The target is a bacterial PIN domain-containing protein.

Target sequence: MGVNYLIDTHILLWWLFNDPKLNAECQDIIRNPAHRIIVSSVSAWEIATKYRIGKLPEAKQIVEEYSQILHRAKFIELAITSAHALRAGSLPIAHRDPFDRMIMAQAEIEHMPVITYDEAFQTGLIQVIPNRKQP

Starting minibinder: MNYEEQIDELLKEVVVAAEEGDEERIKELLKQIFEKLKKLKSKAVKLKINLVLIAQGLEMPEEIRKIDF

In silico complex, binder last:
């Protein structure tokens, strides 16, 4: 039984695009078959939103084939509950991005570390990997 | 055929080569795909390539991974 890792939307996209910004440590974690890689349903919402408004035009296939893509990557989708949503709305932190707040809340409630380069996640409420800045 | 269509055809050959375990053929095919991707400079096509590799349990070569679009 492996360790669960929740990934944020940028990590998901960088993995799917094989973007060199995703460092070797994160790649090793995500590709390890002993690990369970969890993707919040909020990431689907964020990707679809960014695609619709023209900020992520390269994601057409991801929006159209999302469930198949997660399945082929062996990623597990984490549905959003009202408990997740209420906690995301009430988190006592300054960060305002609702997508990030949802991922933070789910990581806290489900007791999972988050793979993200976003320093906003360094709140002390959840474990973050890597625990350092990335470009 | 445009570069994207050529890449589509090469990706079909990657699938066959992967099913056959032909590692040298896979490397040759990925090199050809890489050269065409460099000219095309399309993130959408890079995504398509990577999704095929993921499905086959293959890793994208470092040279392709480092292409900045």
């Amino acid at each position: 039984m492996g360790v669960n890792y929740l990934i944020d939307t940028h990590i998901l996209l960088w993995w799917l695009f094989n973007d060199p910004k995703l460092n070797a440590e994160c790649q090793d974690i995500i590709r390890n078959p002993a690990h369970r890689i969890i993707v919040s349903s909020v990431s689907a919402w964020e990707i679809a939103t960014k695609y619709r408004i023209g900020k992520l035009p390269e994601a057409k296939q991801i929006v159209e084939e999302y469930s198949q893509i997660l399945h082929r990557a062996k990623f597990i989708e984490l549905a959003i509950t009202s408990a997740h949503a209420l906690r995301a709305g009430s988190l006592p932190i300054a960060h305002r991005d609702p997508f990030d707040r949802m991922i933070m809340a789910q990581a806290e409630i489900e007791h999972m570390p988050v793979i993200t380069y976003d320093e906003a996640f360094q709140t002390g409420l959840i474990q973050v990997i890597p625990n350092r800045k990335q470009p | 055929m445009n570069y994207e269509e050529q890449i589509d055809e090469l990706l079909k050959e990657v699938v066959v080569a992967a099913e056959e375990g032909d590692e040298e053929r896979i490397k040759e095919l990925l090199k050809q795909i890489f050269e065409k991707l460099k000219k095309l400079k399309s993130k959408a096509v890079k995504l398509k390539i990577n999704l095929v590799l993921i499905a086959q349990g293959l890793e994208m070569p470092e040279e392709i991974r480092k292409i900045d679009f």

All structures and binding effects described here were computed rather than measured.

The first candidate, K43A+R65N, was predicted to bind more weakly than its parent, the starting design. Binder K43, in helix 3, had rested against target F17 and E58, and R65, in helix 4, against target N18 and P20. The shorter side chains may have lacked the necessary reach, but no reliable pose emerged to show it.

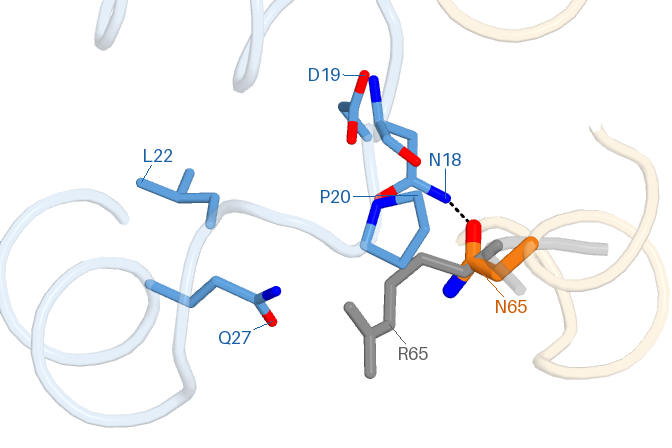
R65N near target N18, D19 and P20, with the old side chain gray, the new one orange and target residues blue. The close-ups each come from a single predicted structure, whose polar contacts are dashed; the text counts only contacts that most of the models share.

With K46R+N50S, both in helix 3, computed binding went up. K46 had hydrogen-bonded to the target's N18 backbone, and arginine reached that of F17 as well. Serine kept the bond from N50 to the target's L16 backbone, gave up those to W15 and N18, and lay against F17. Binder L51 and I54 gained contact with L16, perhaps because the smaller residue let the helix settle closer, while K43 left F17. This candidate became the parent.

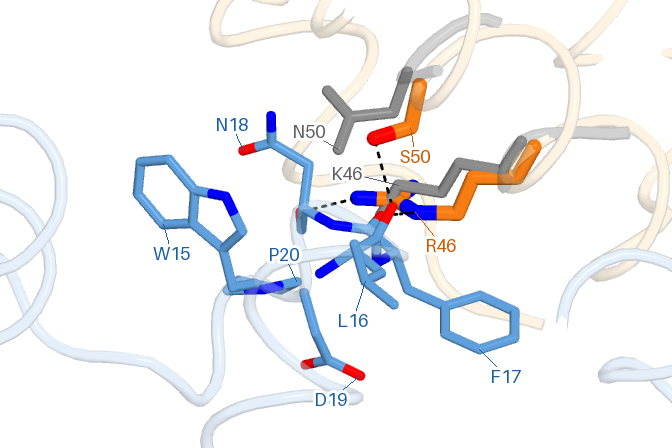
N50S and K46R beside target W15, L16, F17 and N18.

L47Y+R65E brought a large predicted loss. Binder L47 had occupied a hydrophobic patch formed by target L16, F17 and I62, where tyrosine may have been too bulky and polar. Glutamate reversed the charge of a residue touching target N18. Without a dependable pose, both explanations remained inferences.

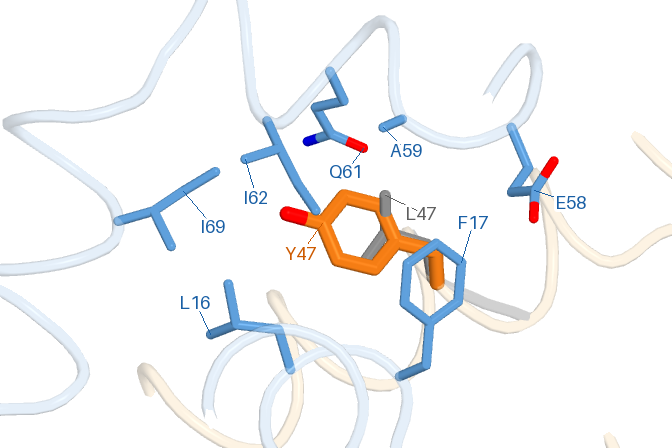
L47Y, overlaid on the parent's pose, near target L16, F17 and I62.

The modelled interface deteriorated sharply with L51R+A55L. In helix 3, L51 had contacted target L16, Q61 and I69, and A55 had sat against target R72. The candidate could not be placed with confidence; plausibly, arginine brought charge onto a largely nonpolar surface, or leucine crowded R72.

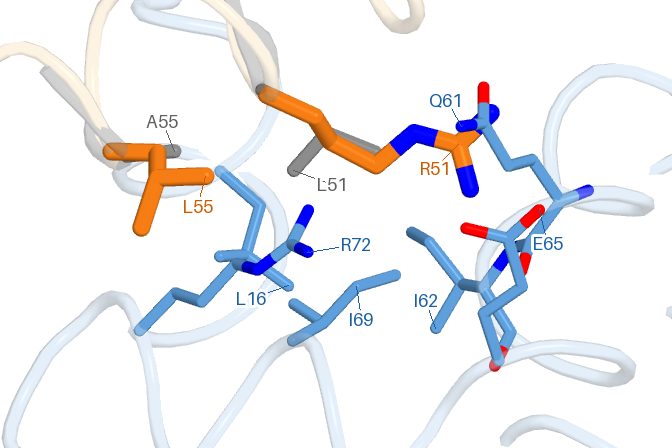
L51R and A55L, overlaid on the parent's pose, near target L16, Q61, I69 and R72.

R46Q+L51M was predicted to bind much more weakly. Glutamine removed the positive charge from a side chain bonded to the target's F17 and N18 backbone, and methionine exchanged the branched shape of L51 for a flexible chain. Either could have mattered, and the pose was uncertain.

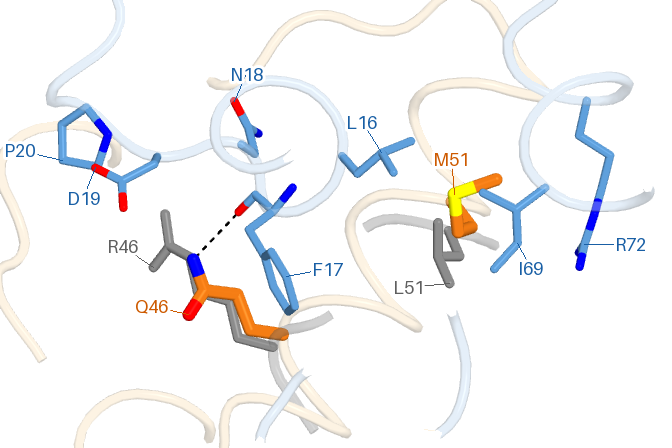
L51M and R46Q with target L16, F17, N18 and I69.

For R46K+S50F, computed binding fell steeply. Lysine had already bonded to the target backbone from position 46 in the starting design, so phenylalanine was the likelier cause. It put a large ring, unable to donate a hydrogen bond, where serine had bonded to target L16. No trustworthy pose was available to confirm a clash.

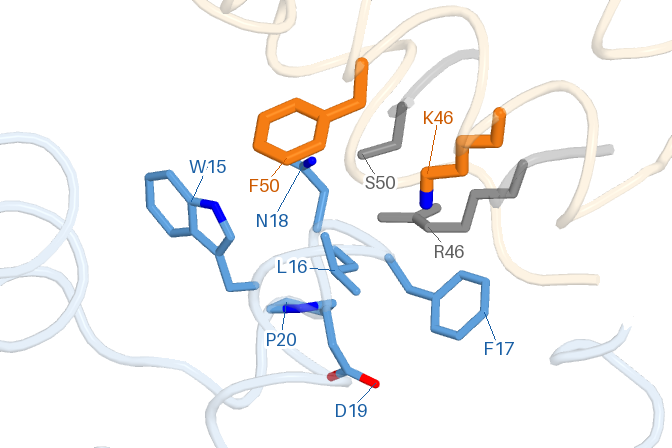
S50F and R46K beside target L16, F17 and N18.

K48H+L51Q gave a large predicted loss. Position 48, in helix 3, only grazed target Q61 with either side chain. Q51 kept contact with target I69 and hydrogen-bonded to R72, but lost L16 and Q61, while binder I54 shifted from L16 and A73 to R72. Binder S50 and R65 also gained hydrogen bonds, yet these apparently could not repay the lost hydrophobic packing.

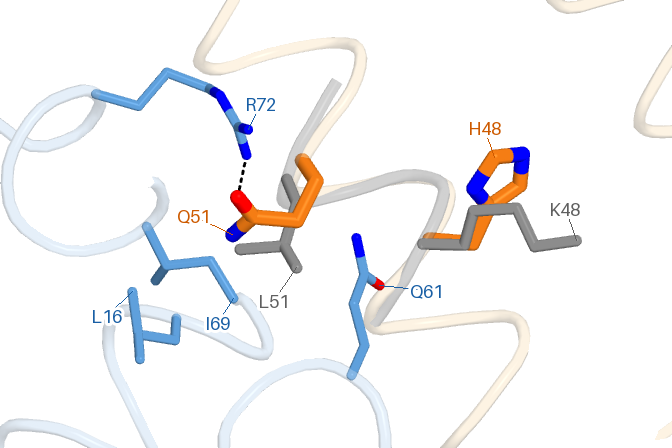
L51Q and K48H near target L16, Q61, I69 and R72.

V15I+I64M was predicted to bind more tightly. Neither binder position, in helices 1 and 4 respectively, touched the target consistently before or after. Elsewhere, the binder's loop residue E59 formed a salt bridge with target R31, S50 bonded to target N18, and R65 gained a bond to the N18 backbone as R46 lost its own. The effect was presumably indirect, through the binder's internal packing. Both replacements were carried forward.

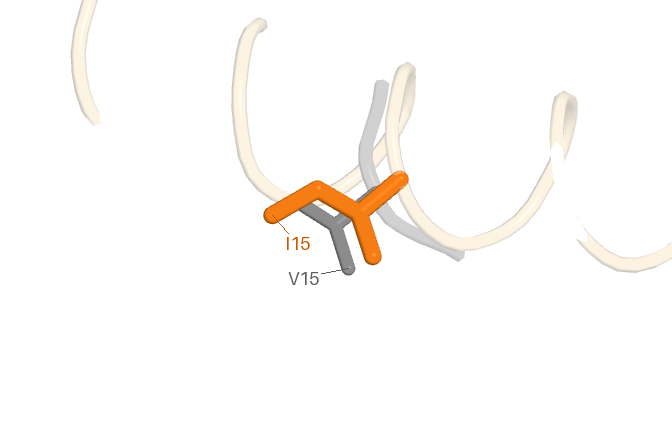
V15I, with no target residue close enough to be drawn.

Computed binding dropped greatly with L47F+L51R, which replaced both binder leucines lying against target L16. No convincing pose was found. Arginine at 51 had already accompanied a loss, so the result did not establish whether an aromatic ring alone could fit at 47.

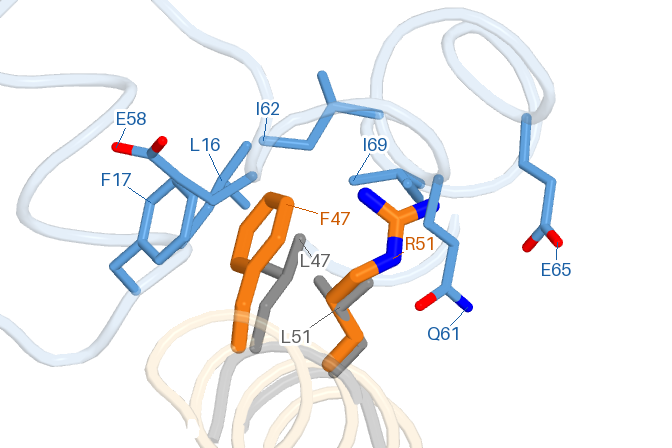
L47F and L51R, overlaid on the parent's pose, near target L16, F17, I62 and I69.

R46E+R65L made the modelled interface deteriorate severely, leaving the pose unresolved. In the parent, R46 bonded to the target's F17 backbone, and R65 to the N18 side chain and the backbone of N18, D19 and L22. Backbone carbonyls need hydrogen-bond donors, and neither new side chain could supply one.

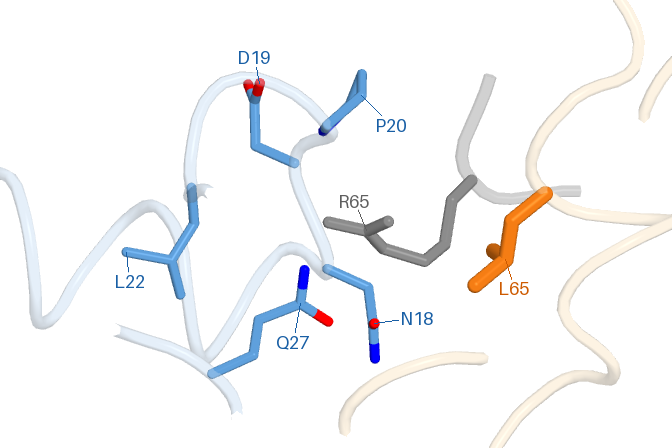
R65L, overlaid on the parent's pose, near target N18, D19 and L22.

A large predicted loss followed R46N+L51Y. Asparagine may have been too short to reach the target's F17 backbone, and tyrosine too large for leucine's place among target L16, Q61 and I69. The model offered no secure placement to distinguish these possibilities.

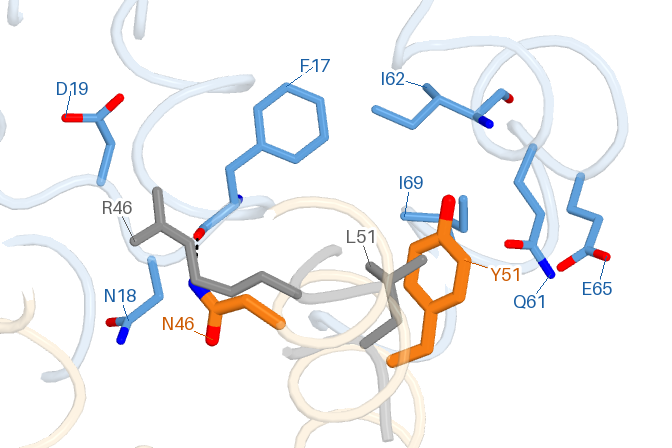
L51Y and R46N near target F17, N18, Q61 and I69.

L51V+R65A was predicted to bind far more weakly. Valine stayed hydrophobic but had less reach toward target L16 and I69, and alanine could not make arginine's bonds to the target loop around N18. Both probably left gaps, although the pose was too uncertain to tell.

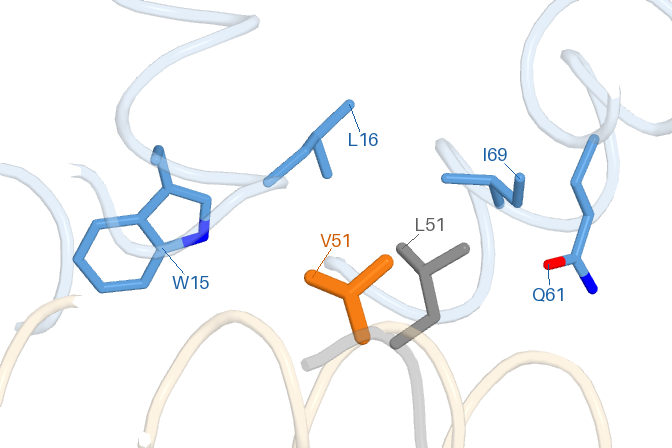
L51V with target L16, Q61 and I69.

With V14L+S50N, computed binding went down markedly. Binder position 14, in helix 1, made no lasting target contact in either form. N50 bonded to the target's W15 and L16 backbone but merely touched N18, whose backbone gained a bond from R46 and lost one from R65. Binder L51 and I54 both lost the contact with L16 that had arrived with serine. This suggested that a small residue at 50 allowed closer packing, though V14L may also have contributed.

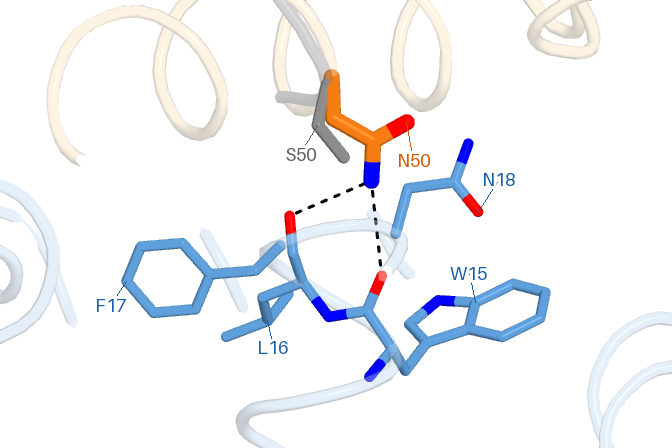
S50N beside target W15, L16 and N18.

E19K+R46K produced a large predicted gain. The restored K46 packed against target N18 and bonded to its backbone instead of that of F17, while binder R65 lost its bond to the N18 backbone. Binder position 19, in helix 1, reversed its charge without forming a steady target contact. These modest shifts did not explain the size of the gain, and neither replacement could be credited alone. The candidate became the new parent.

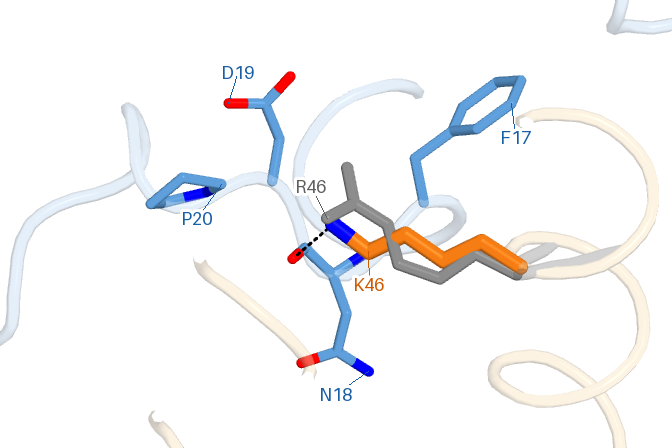
R46K beside target F17, N18 and D19.

I15V+L37A was predicted to bind more weakly. These binder positions, in helices 1 and 2, had no persistent target contacts before or after, so the interface offered no explanation. Trimming two hydrophobic side chains may have loosened the binder's fold.

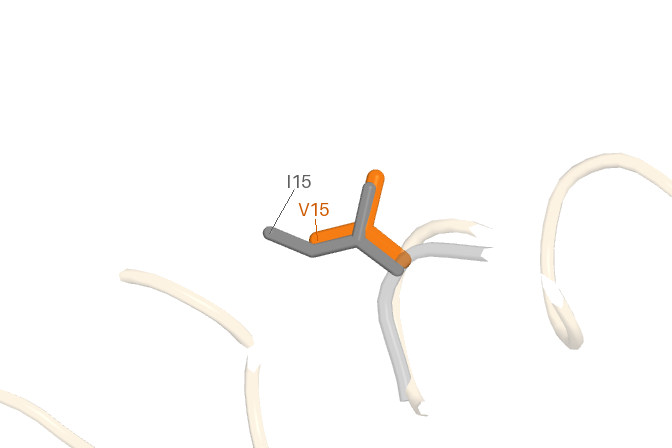
I15V, with no target residue near enough to be shown.

The modelled interface deteriorated with I54L+E59D. I54, in helix 3, had packed against target W15, L16 and A73; leucine touched R72 and A73 instead, and binder L51 also lost L16. Aspartate, one carbon shorter than glutamate, lost the salt bridge to target R31. Shape and reach appeared to matter even with the chemistry conserved.

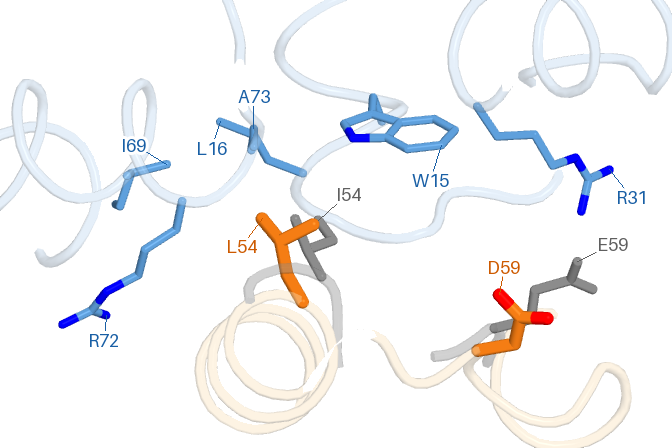
I54L and E59D with target W15, L16, R31, R72 and A73.

K43H+K46R led to a large predicted loss and no reliable pose. Binder K43 had lain against target E58, and histidine, shorter and mostly neutral, may have suited that acidic neighbor less well. K46 had bonded to target N18, but arginine had served at 46 in earlier parents, so it was not clearly the cause.

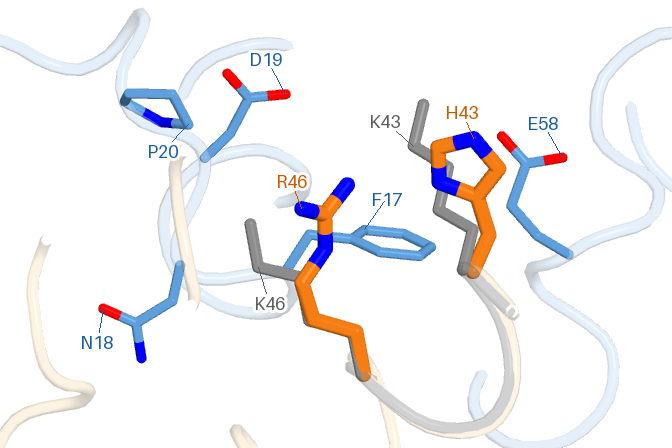
K46R and K43H, overlaid on the parent's pose, near target F17, N18 and E58.

The best design overall was the E19K+R46K candidate, which differed from the start by V15I+E19K+N50S+I64M. It had a confidently modelled interface and was predicted to bind much more tightly than the starting design.

Final sequence: MNYEEQIDELLKEVIVAAKEGDEERIKELLKQIFEKLKKLKSKAVKLKISLVLIAQGLEMPEEMRKIDF

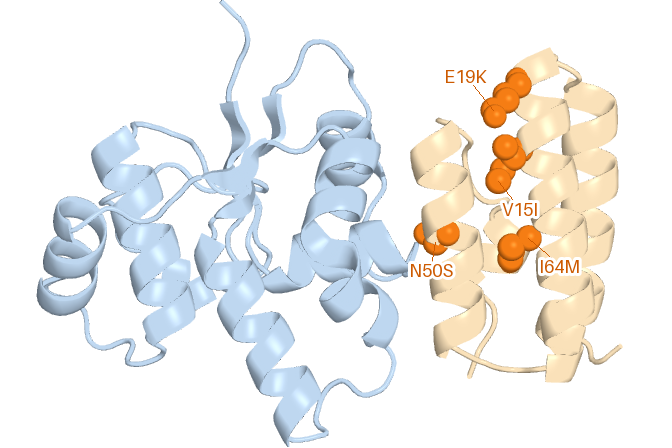
The final complex, with the target pale blue, the binder pale orange and side chains that differ from the start as orange spheres.

For this target, the predictions favored a closely fitted hydrophobic face on binder helix 3: leucine at 47 against target L16, F17 and I62, leucine at 51 against L16, Q61 and I69, and isoleucine at 54 against W15, L16 and A73. Small residues suited the neighboring positions, with serine at 50 bonding to target L16 and N18, and alanine at 55 beside R72. Around this face they favored long charged side chains: K46 and R65 as donors to the target's N18 region, K43 beside target E58, and E59 reaching target R31. Away from the interface, I15, K19 and M64 accompanied predicted gains.

The predictions disfavored aromatic bulk at 47, 50 or 51, polar or differently shaped substitutes for L51, and shortened or charge-reversed side chains at the rim. Because replacements always came in pairs, these preferences were better supported as a pattern than for any single position.